Reading a binder interface: a small helical protein against a DUF3368 domain-containing protein

The target is a DUF3368 domain-containing protein from Cyanophyceae, and the sequence shown may be only one domain of it: METGGSHGLSVECGNCYSKPRTPYYQGLSLPSLPLLSVNQPLISFLKIGRFDLLEAVAKPLACTDFVRVEVNRPREELDNALARGGITEIPLTDPQQLLEVEKLYEKGLGRGEASSIVLAQQQGYELILDDKKARKLAAARNISLYSTSDIIIQNIKMGQLTLAEADSFITVWQSMGEFPVSCKTFRDLLS
The binder is a minibinder of 65 residues, and its starting sequence is: MNLTPGERRRAVEEGSRAMVEEFKKDGTKNLKMIKKALETFLTRRYGASEEEVERNVRKALERLR

Backbone model:
């Protein structure tokens, strides 16, 4: 059971922690389950040129192959992150997974969102997800969720980002017609 | 994978039949969902050509009605 009130659970849940035997995770600092990111949070950080902020919080960071394919612009920073191991692509090739993706797609989710929910539920992964409808469906499946706002706030608390820098991202996103966060300033979310 | 063309065709056919059995166990009747899931499976697991996918999807849907 998740405790401590935060999705940023540094404490490892039981069965998730017991199976981090991939060479990549054992060669890093702390064994933990991947944090899956859906299309929109990836795009939001790519559009401000700060994919490093995702990497700083989400270790290890992953996305499904559906998400990877659906993120077409901007693409270069994502490709670079894949090449350096800053994000891992996890394919869904199991028939049951693929059928579940289609069931969620018929409920109105994108396939990137659907695949992320299917994988997170199956593997016990946590998920970065902003869309309200998708978040409700994921929460009903007991998936631990983060938002783009959560990632920004954590970077401020870690000293990777000043409040002023974070607030400037809101302006940049809005100039592109993007609204990944609802706050006018991240000061409101710091308390 | 280093499969010969014949080995790949056999693997695609066997994979398609195995997937039909999983769909039957699931009980879904929505052939559109099944079609898309199978297309994705055959393409991604085996790199099946459009022709191979079409052929095996048609056979699979006939088995499911």
């Amino acid at each position: 059971m998740e405790t401590g009130g935060s999705h940023g659970l540094s404490v490892e849940c039981g069965n998730c922690y017991s199976k981090p035997r991939t060479p990549y995770y054992q060669g890093l600092s702390l064994p933990s389950l991947p944090l899956l990111s859906v299309n929109q949070p990836l795009i939001s950080f790519l559009k401000i040129g700060r994919f490093d902020l995702l990497e700083a919080v989400a270790k290890p960071l992953a996305c499904t192959d559906f998400v990877r394919v659906e993120v077409n612009r901007p693409r270069e920073e994502l490709d670079n992150a894949l090449a350096r191991g800053g994000i891992t692509e996890i394919p869904l090739t199991d028939p049951q997974q693929l059928l579940e993706v289609e069931k969620l797609y018929e409920k109105g989710l994108g396939r990137g969102e659907a695949s992320s929910i299917v994988l997170a539920q199956q593997q016990g992964y946590e998920l970065i997800l902003d869309d309200k409808k998708a978040r409700k469906l994921a929460a009903a499946r007991n998936i631990s969720l983060y938002s783009t706002s959560d990632i920004i706030i954590q970077n401020i608390k870690m000293g990777q980002l000043t409040l002023a820098e974070a607030d400037s991202f809101i302006t940049v996103w809005q100039s592109m017609g993007e609204f990944p966060v609802s706050c006018k300033t991240f000061r409101d979310l710091l308390s | 994978m280093n499969l010969t063309p014949g080995e790949r065709r056999r693997a695609v056919e066997e994979g398609s039949r195995a997937m039909v059995e999983e769909f039957k166990k699931d009980g879904t009747k929505n052939l559109k969902m099944i079609k898309k899931a199978l297309e994705t499976f055959l393409t991604r697991r085996y790199g099946a050509s459009e022709e191979e996918v079409e052929r095996n999807v048609r056979k699979a849907l006939e088995r499911l009605r």

Every structure and binding effect described here is computed; nothing has been measured in a laboratory.

The target site combines helical residues, D65 and F66 plus a run from P95 to R111, with the loop residues P91, L92 and T93. It offers greasy surface at F66, P95, L98 and L99, acidic groups at D65, E102 and E106, and basic ones at K103 and R111. The binder meets it with two helices. On helix 1, M19 and E22 rest against P95, F23 touches L99, and D26 pairs with K103 while sitting near the like-charged E100. T28, in the loop after it, also touches L99. On helix 2, M33 and K36 lie over E102, A37, T40 and F41 cover L98, and R44 forms a salt bridge with D65. Each mutant below is compared with the best design so far.

The first mutant is M33R. In the starting design, M33 on helix 2 contacts E102, K103 and E106 of the target. The mutation brings a predicted loss, so the starting design stays in place. The model gives no dependable placement for R33, so the contacts cannot explain the result; closeness to the positive K103 is one possible cost.

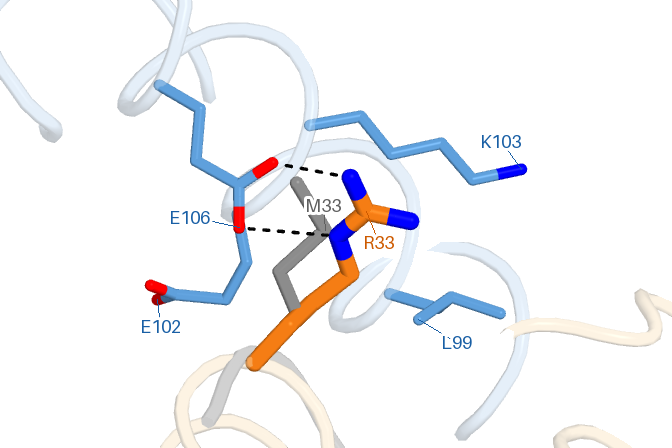
M33R, with the old side chain gray, the new one orange, and target residues L99, E102, K103 and E106 blue. Throughout, dashed lines are the polar contacts of just the one model drawn; only those that persist from model to model count as bonds in the text.

The next mutant is M33Q+R44L. M33 has the contacts just described, while R44, near the end of helix 2, lies on D65 and F66 and forms a salt bridge with D65. Together the mutations are predicted to weaken binding, and neither is kept. Neither new side chain is placed reliably. Leucine cannot pair with D65, which may contribute, but the two effects are not separated.

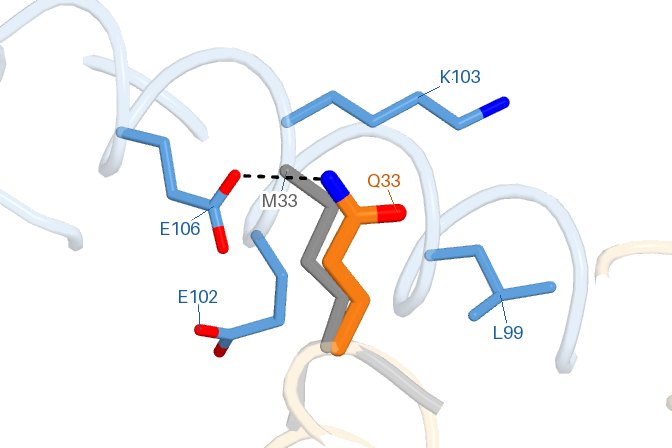
M33Q beside target residues L99, E102, K103 and E106.

E22Q+D26L changes two helix 1 positions. E22 touches P95; D26 touches L99, pairs with K103 and sits near E100. This mutant outperforms the starting design in silico and becomes the best design so far. Q22 keeps the P95 contact, and L26 now lies against P95 and Q96. Nearby, M19 reaches L98 and F23 reaches P95. A likely reason is that a nonpolar side chain suits this greasy patch better than an acid near E100, though the pair was tested together.

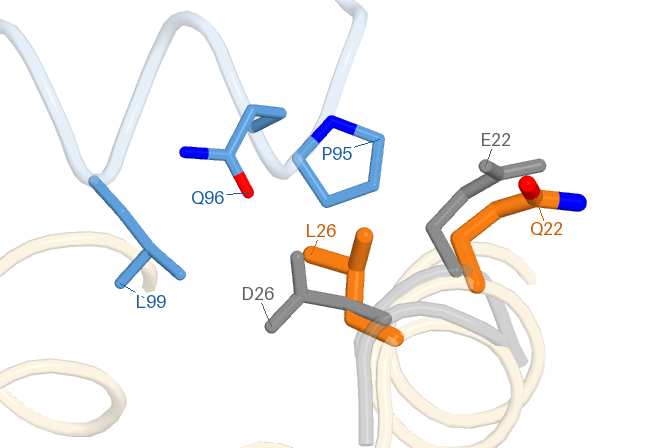
D26L and E22Q near target residues P95, Q96 and L99, with the old binder laid onto the new pose.

F41Y adds a single hydroxyl group on helix 2, where F41 touches T93 and L98. The mutation is predicted to strengthen binding, and Y41 is carried forward. Y41 itself keeps L98 but loses T93, so its own contacts do not explain the gain. The changes lie next door: R44 now hydrogen-bonds to the backbone of L92, and R45 forms a salt bridge with D65. These added polar contacts may be what helps.

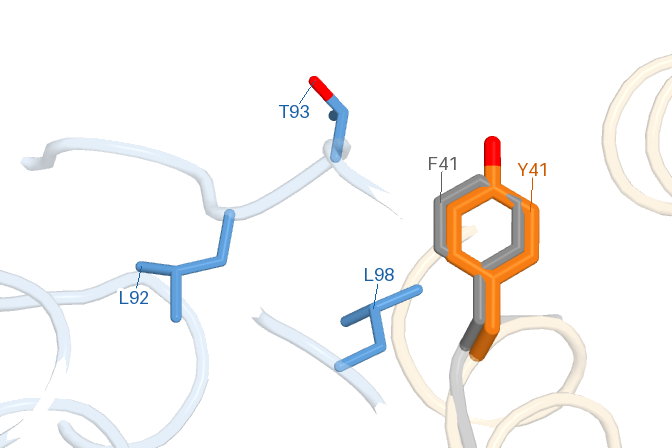
F41Y beside target residues L92, T93 and L98.

L26D+R45E puts acids at two positions. L26 lies on P95 and Q96, and R45 pairs with D65. The result is a large predicted loss, and the best design so far is unchanged. D26 regains its salt bridge with K103 and hydrogen-bonds to Q96, but again sits near E100. E45 makes only slight contact with T93. Placing a negative charge at 45, near the negative D65, is a plausible cause, though the mutant cannot divide the blame.

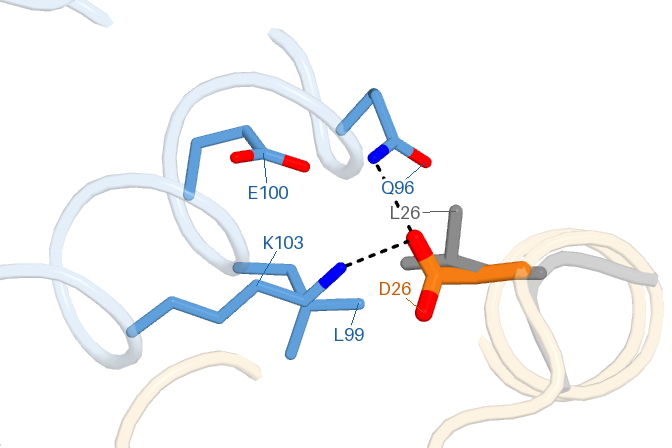
L26D near target residues Q96, L99, E100 and K103, with the old binder laid onto the new pose.

Q22E+T40S makes two modest changes. Q22 touches P95, while T40 on helix 2 touches F66 and hydrogen-bonds to E102. Predicted binding is essentially level with the best design so far, which is retained. E22 still touches P95, and S40 makes only faint contact with F66, E102 and R111. Both swaps are small in size, which may be why little changes.

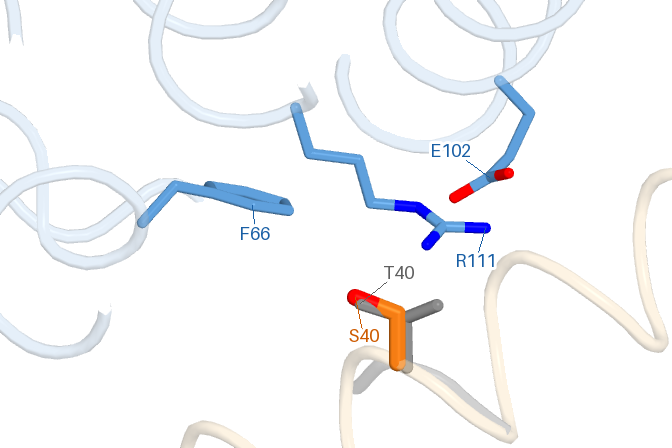
T40S beside target residues F66, E102 and R111.

A37L+R44L enlarges one side chain and removes a charge from another. A37 touches L98; R44 touches D65, F66 and V69, pairs with D65 and hydrogen-bonds to the backbone of L92. This mutant underperforms in silico by a wide margin and is dropped. Neither leucine has a reliable placement. Losing the charge opposite D65 is a likely contributor, but the extra bulk at 37 could matter as well.

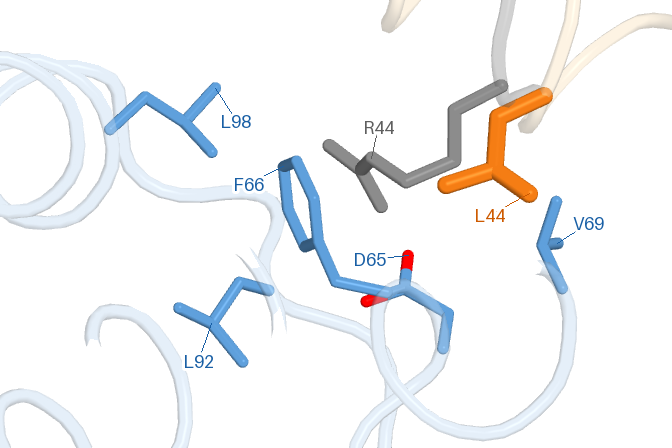
R44L beside target residues D65, F66, V69, L92 and L98.

A37E+R44N revisits the same two positions, with the same starting contacts: A37 on L98, and R44 on D65, F66, V69 and the L92 backbone. Again there is a large predicted loss, and the mutations are not adopted. The model is unsure where either new side chain sits. Asparagine is polar but uncharged, so it cannot replace the salt bridge to D65, while glutamate places a charge beside greasy L98; either could hurt.

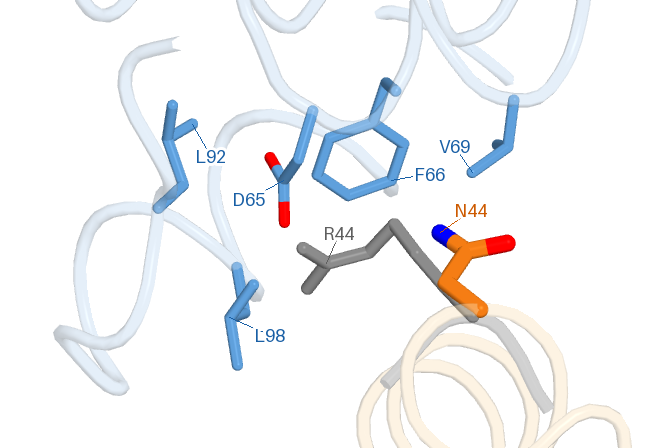
R44N near target residues D65, F66, V69, L92 and L98, laid onto the earlier design's pose.

L26G+K36L strips one side chain and neutralizes another. L26 covers P95 and Q96; K36 on helix 2 touches E102 and pairs with E106. Predicted binding falls far below that of the best design so far, which stands. No trustworthy pose shows the new contacts. Glycine has no side chain to cover P95, and leucine no charge to meet E106, so both changes plausibly cost something.

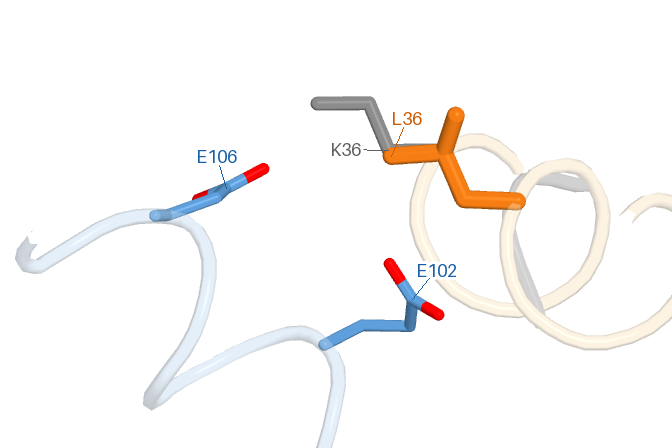
K36L near target residues E102 and E106, laid onto the earlier design's pose.

Y41F+R45Q undoes the earlier tyrosine and neutralizes its neighbor. Y41 touches L98, and R45 pairs with D65. The mutant is predicted to weaken binding, so Y41 and R45 remain. F41 recovers its contact with T93, but Q45 only grazes T93, and T40 loses its hydrogen bond to E102. The missing charge opposite D65 may explain part of the loss.

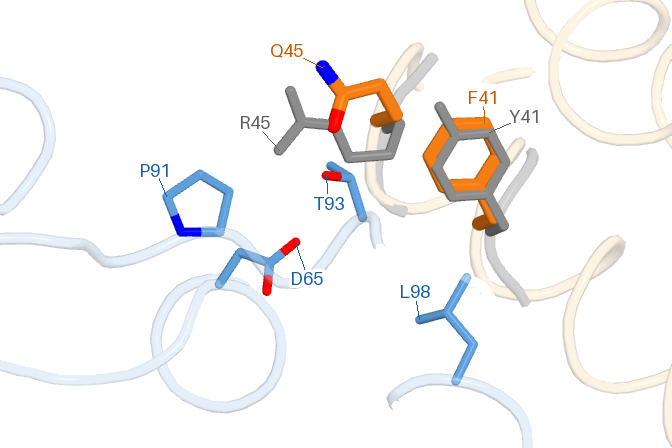
Y41F and R45Q beside target residues D65, P91, T93 and L98.

R45A tests that arginine by itself, removing the side chain that pairs with D65. A predicted loss follows, and R45 stays. A45 makes no lasting contact with the target, and T40 again loses its hydrogen bond to E102. With only one mutation present, the loss belongs to position 45, and the vanished salt bridge is the simplest explanation.

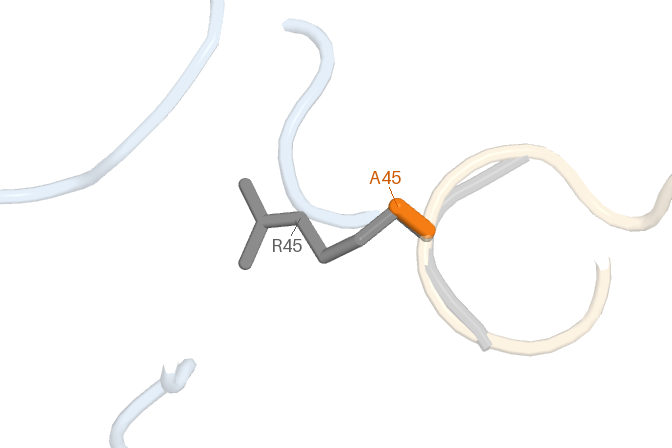
R45A, with the old binder laid onto the new pose and no target residue close enough to be drawn.

F23R+A37F swaps an aromatic for a charge on helix 1 and an alanine for an aromatic on helix 2. F23 touches P95 and L99; A37 touches L98. The mutant is predicted to bind far less well, and the best design so far is kept. Neither new residue is placed with confidence. A charged group facing P95 and L99 is poorly matched, and phenylalanine is much larger than alanine, so either may be responsible.

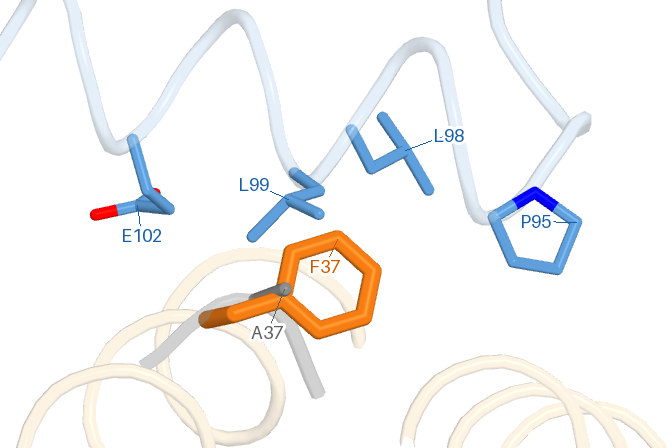
A37F beside target residues P95, L98, L99 and E102.

M33R+K36R gives helix 2 two arginines. M33 touches L99, E102, K103 and E106; K36 touches E102 and pairs with E106. This mutant is predicted to strengthen binding and becomes the best design so far. R33 forms a salt bridge with E106 despite the nearby K103, and R36 pairs with both E102 and E106 despite R111. Added positive charge facing two acids probably helps. M33R alone lost in the starting design, but the surroundings have since changed, and K36R was never tested alone.

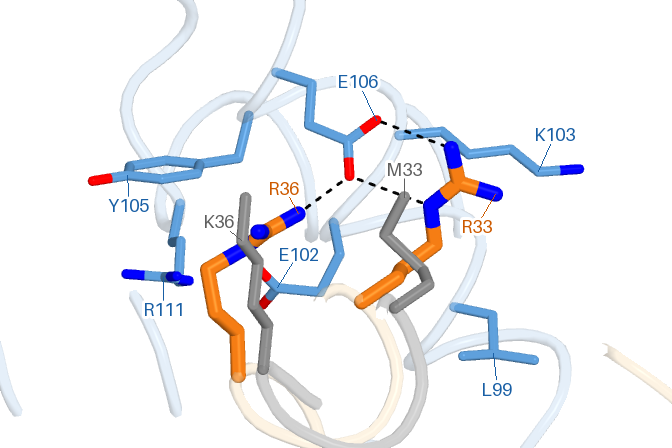
M33R and K36R beside target residues L99, E102, K103, Y105, E106 and R111.

M19N+R44K touches both helices. M19 lies on P95 and L98; R44 touches D65 and F66, pairs with D65 and hydrogen-bonds to the L92 backbone. A large predicted loss results, and neither mutation is carried forward. The new side chains have no dependable placement. Asparagine is smaller and more polar than methionine, a poor match for P95 and L98, but lysine's share of the loss is unknown.

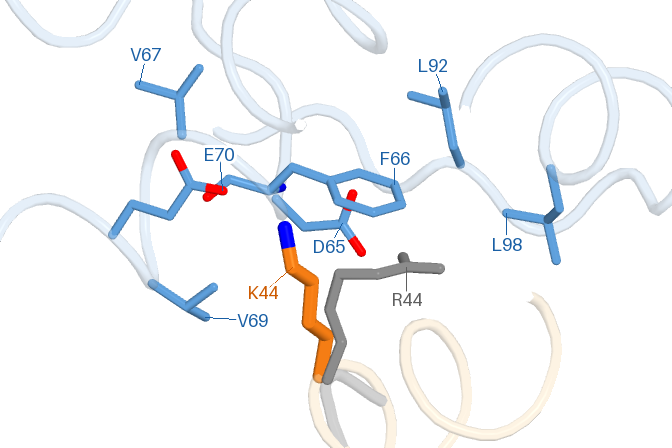
R44K near target residues including D65, F66, L92 and L98, laid onto the earlier design's pose.

R45W exchanges an arginine that pairs with D65 and touches P91 for a large aromatic. In silico it underperforms badly, and R45 is retained. W45 does find contacts, with P91 and T93, but the salt bridge to D65 is gone. Since this is a single mutation, the result suggests that aromatic surface does not make up for the lost charge here.

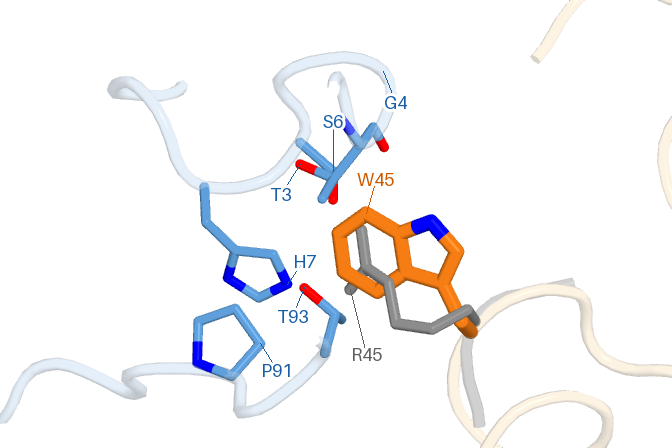
R45W near target residues including P91 and T93, with the old binder laid onto the new pose.

F23Y+R44K is a gentler pair. F23 touches P95 and L99, and R44 has its usual contacts with D65, F66 and the L92 backbone. Even so, the predicted loss is large, and the best design so far holds. Y23 keeps both contacts and adds a hydrogen bond to the backbone of P95; K44 keeps the salt bridge with D65 but loses the hydrogen bond at L92. L26 also leaves P95. Those losses may contribute, though they hardly seem enough to explain so large a drop.

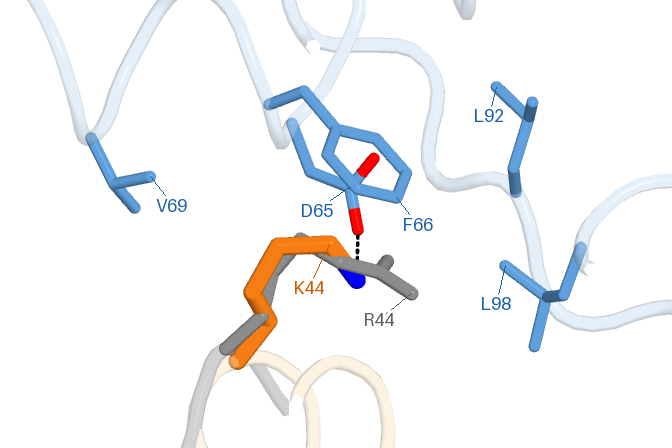
R44K beside target residues D65, F66, V69, L92 and L98.

R33V+T40W changes two helix 2 positions. R33 touches L99, E102 and K103 and pairs with E106; T40 touches R111. The mutant is predicted to bind much more weakly and is set aside. V33 keeps only E102, while W40 spreads over D65, F66 and V69. Elsewhere, M19 loses L98 and R36 loses its packing on E106. Valine cannot pair with E106, and tryptophan's bulk may disturb its neighbors; the two are not separated.

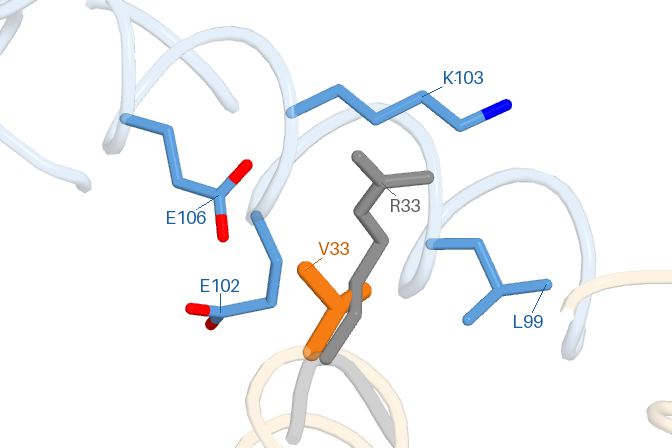
R33V beside target residues L99, E102, K103 and E106.

The overall best is therefore the M33R+K36R mutant, which also carries E22Q, D26L and F41Y. Its predicted improvement over the starting design is large, and its modelled interface is confident. Its sequence is: MNLTPGERRRAVEEGSRAMVEQFKKLGTKNLKRIKRALETYLTRRYGASEEEVERNVRKALERLR

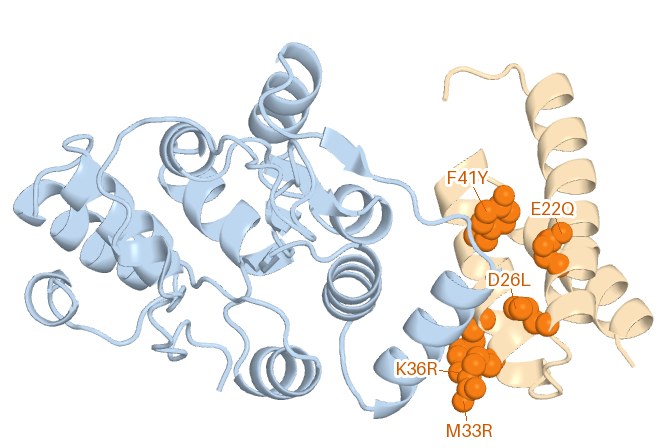
The whole final complex, with the target pale blue, the binder pale orange, and the side chains that differ from the start as orange spheres.

What the predictions favor is a greasy helix 1 and a positively charged helix 2. On helix 1, M19, F23 and L26 cover P95, Q96, L98 and L99. Nonpolar side chains look best there, and polar, charged or missing ones came with losses, though always alongside a second mutation. Position 22 seems tolerant: glutamine and glutamate score about alike.

On helix 2, R33 and R36 face E102 and E106, and the evidence favors them as a pair rather than R33 alone. A37 sits against L98 and is best left small, since leucine, glutamate and phenylalanine all accompanied large losses. T40 accepts serine but perhaps not tryptophan. Y41 is favored over phenylalanine by a direct single mutation.

The clearest single-position evidence is at R45, where alanine and tryptophan each lose alone, so a positive charge near D65 is worth keeping. R44 appears to need arginine specifically: leucine, asparagine and even lysine all came with losses, but never by themselves. Against this target, then, the predictions advise against acids near D65 or E100, and against giving up charge opposite the acidic residues for greasy bulk.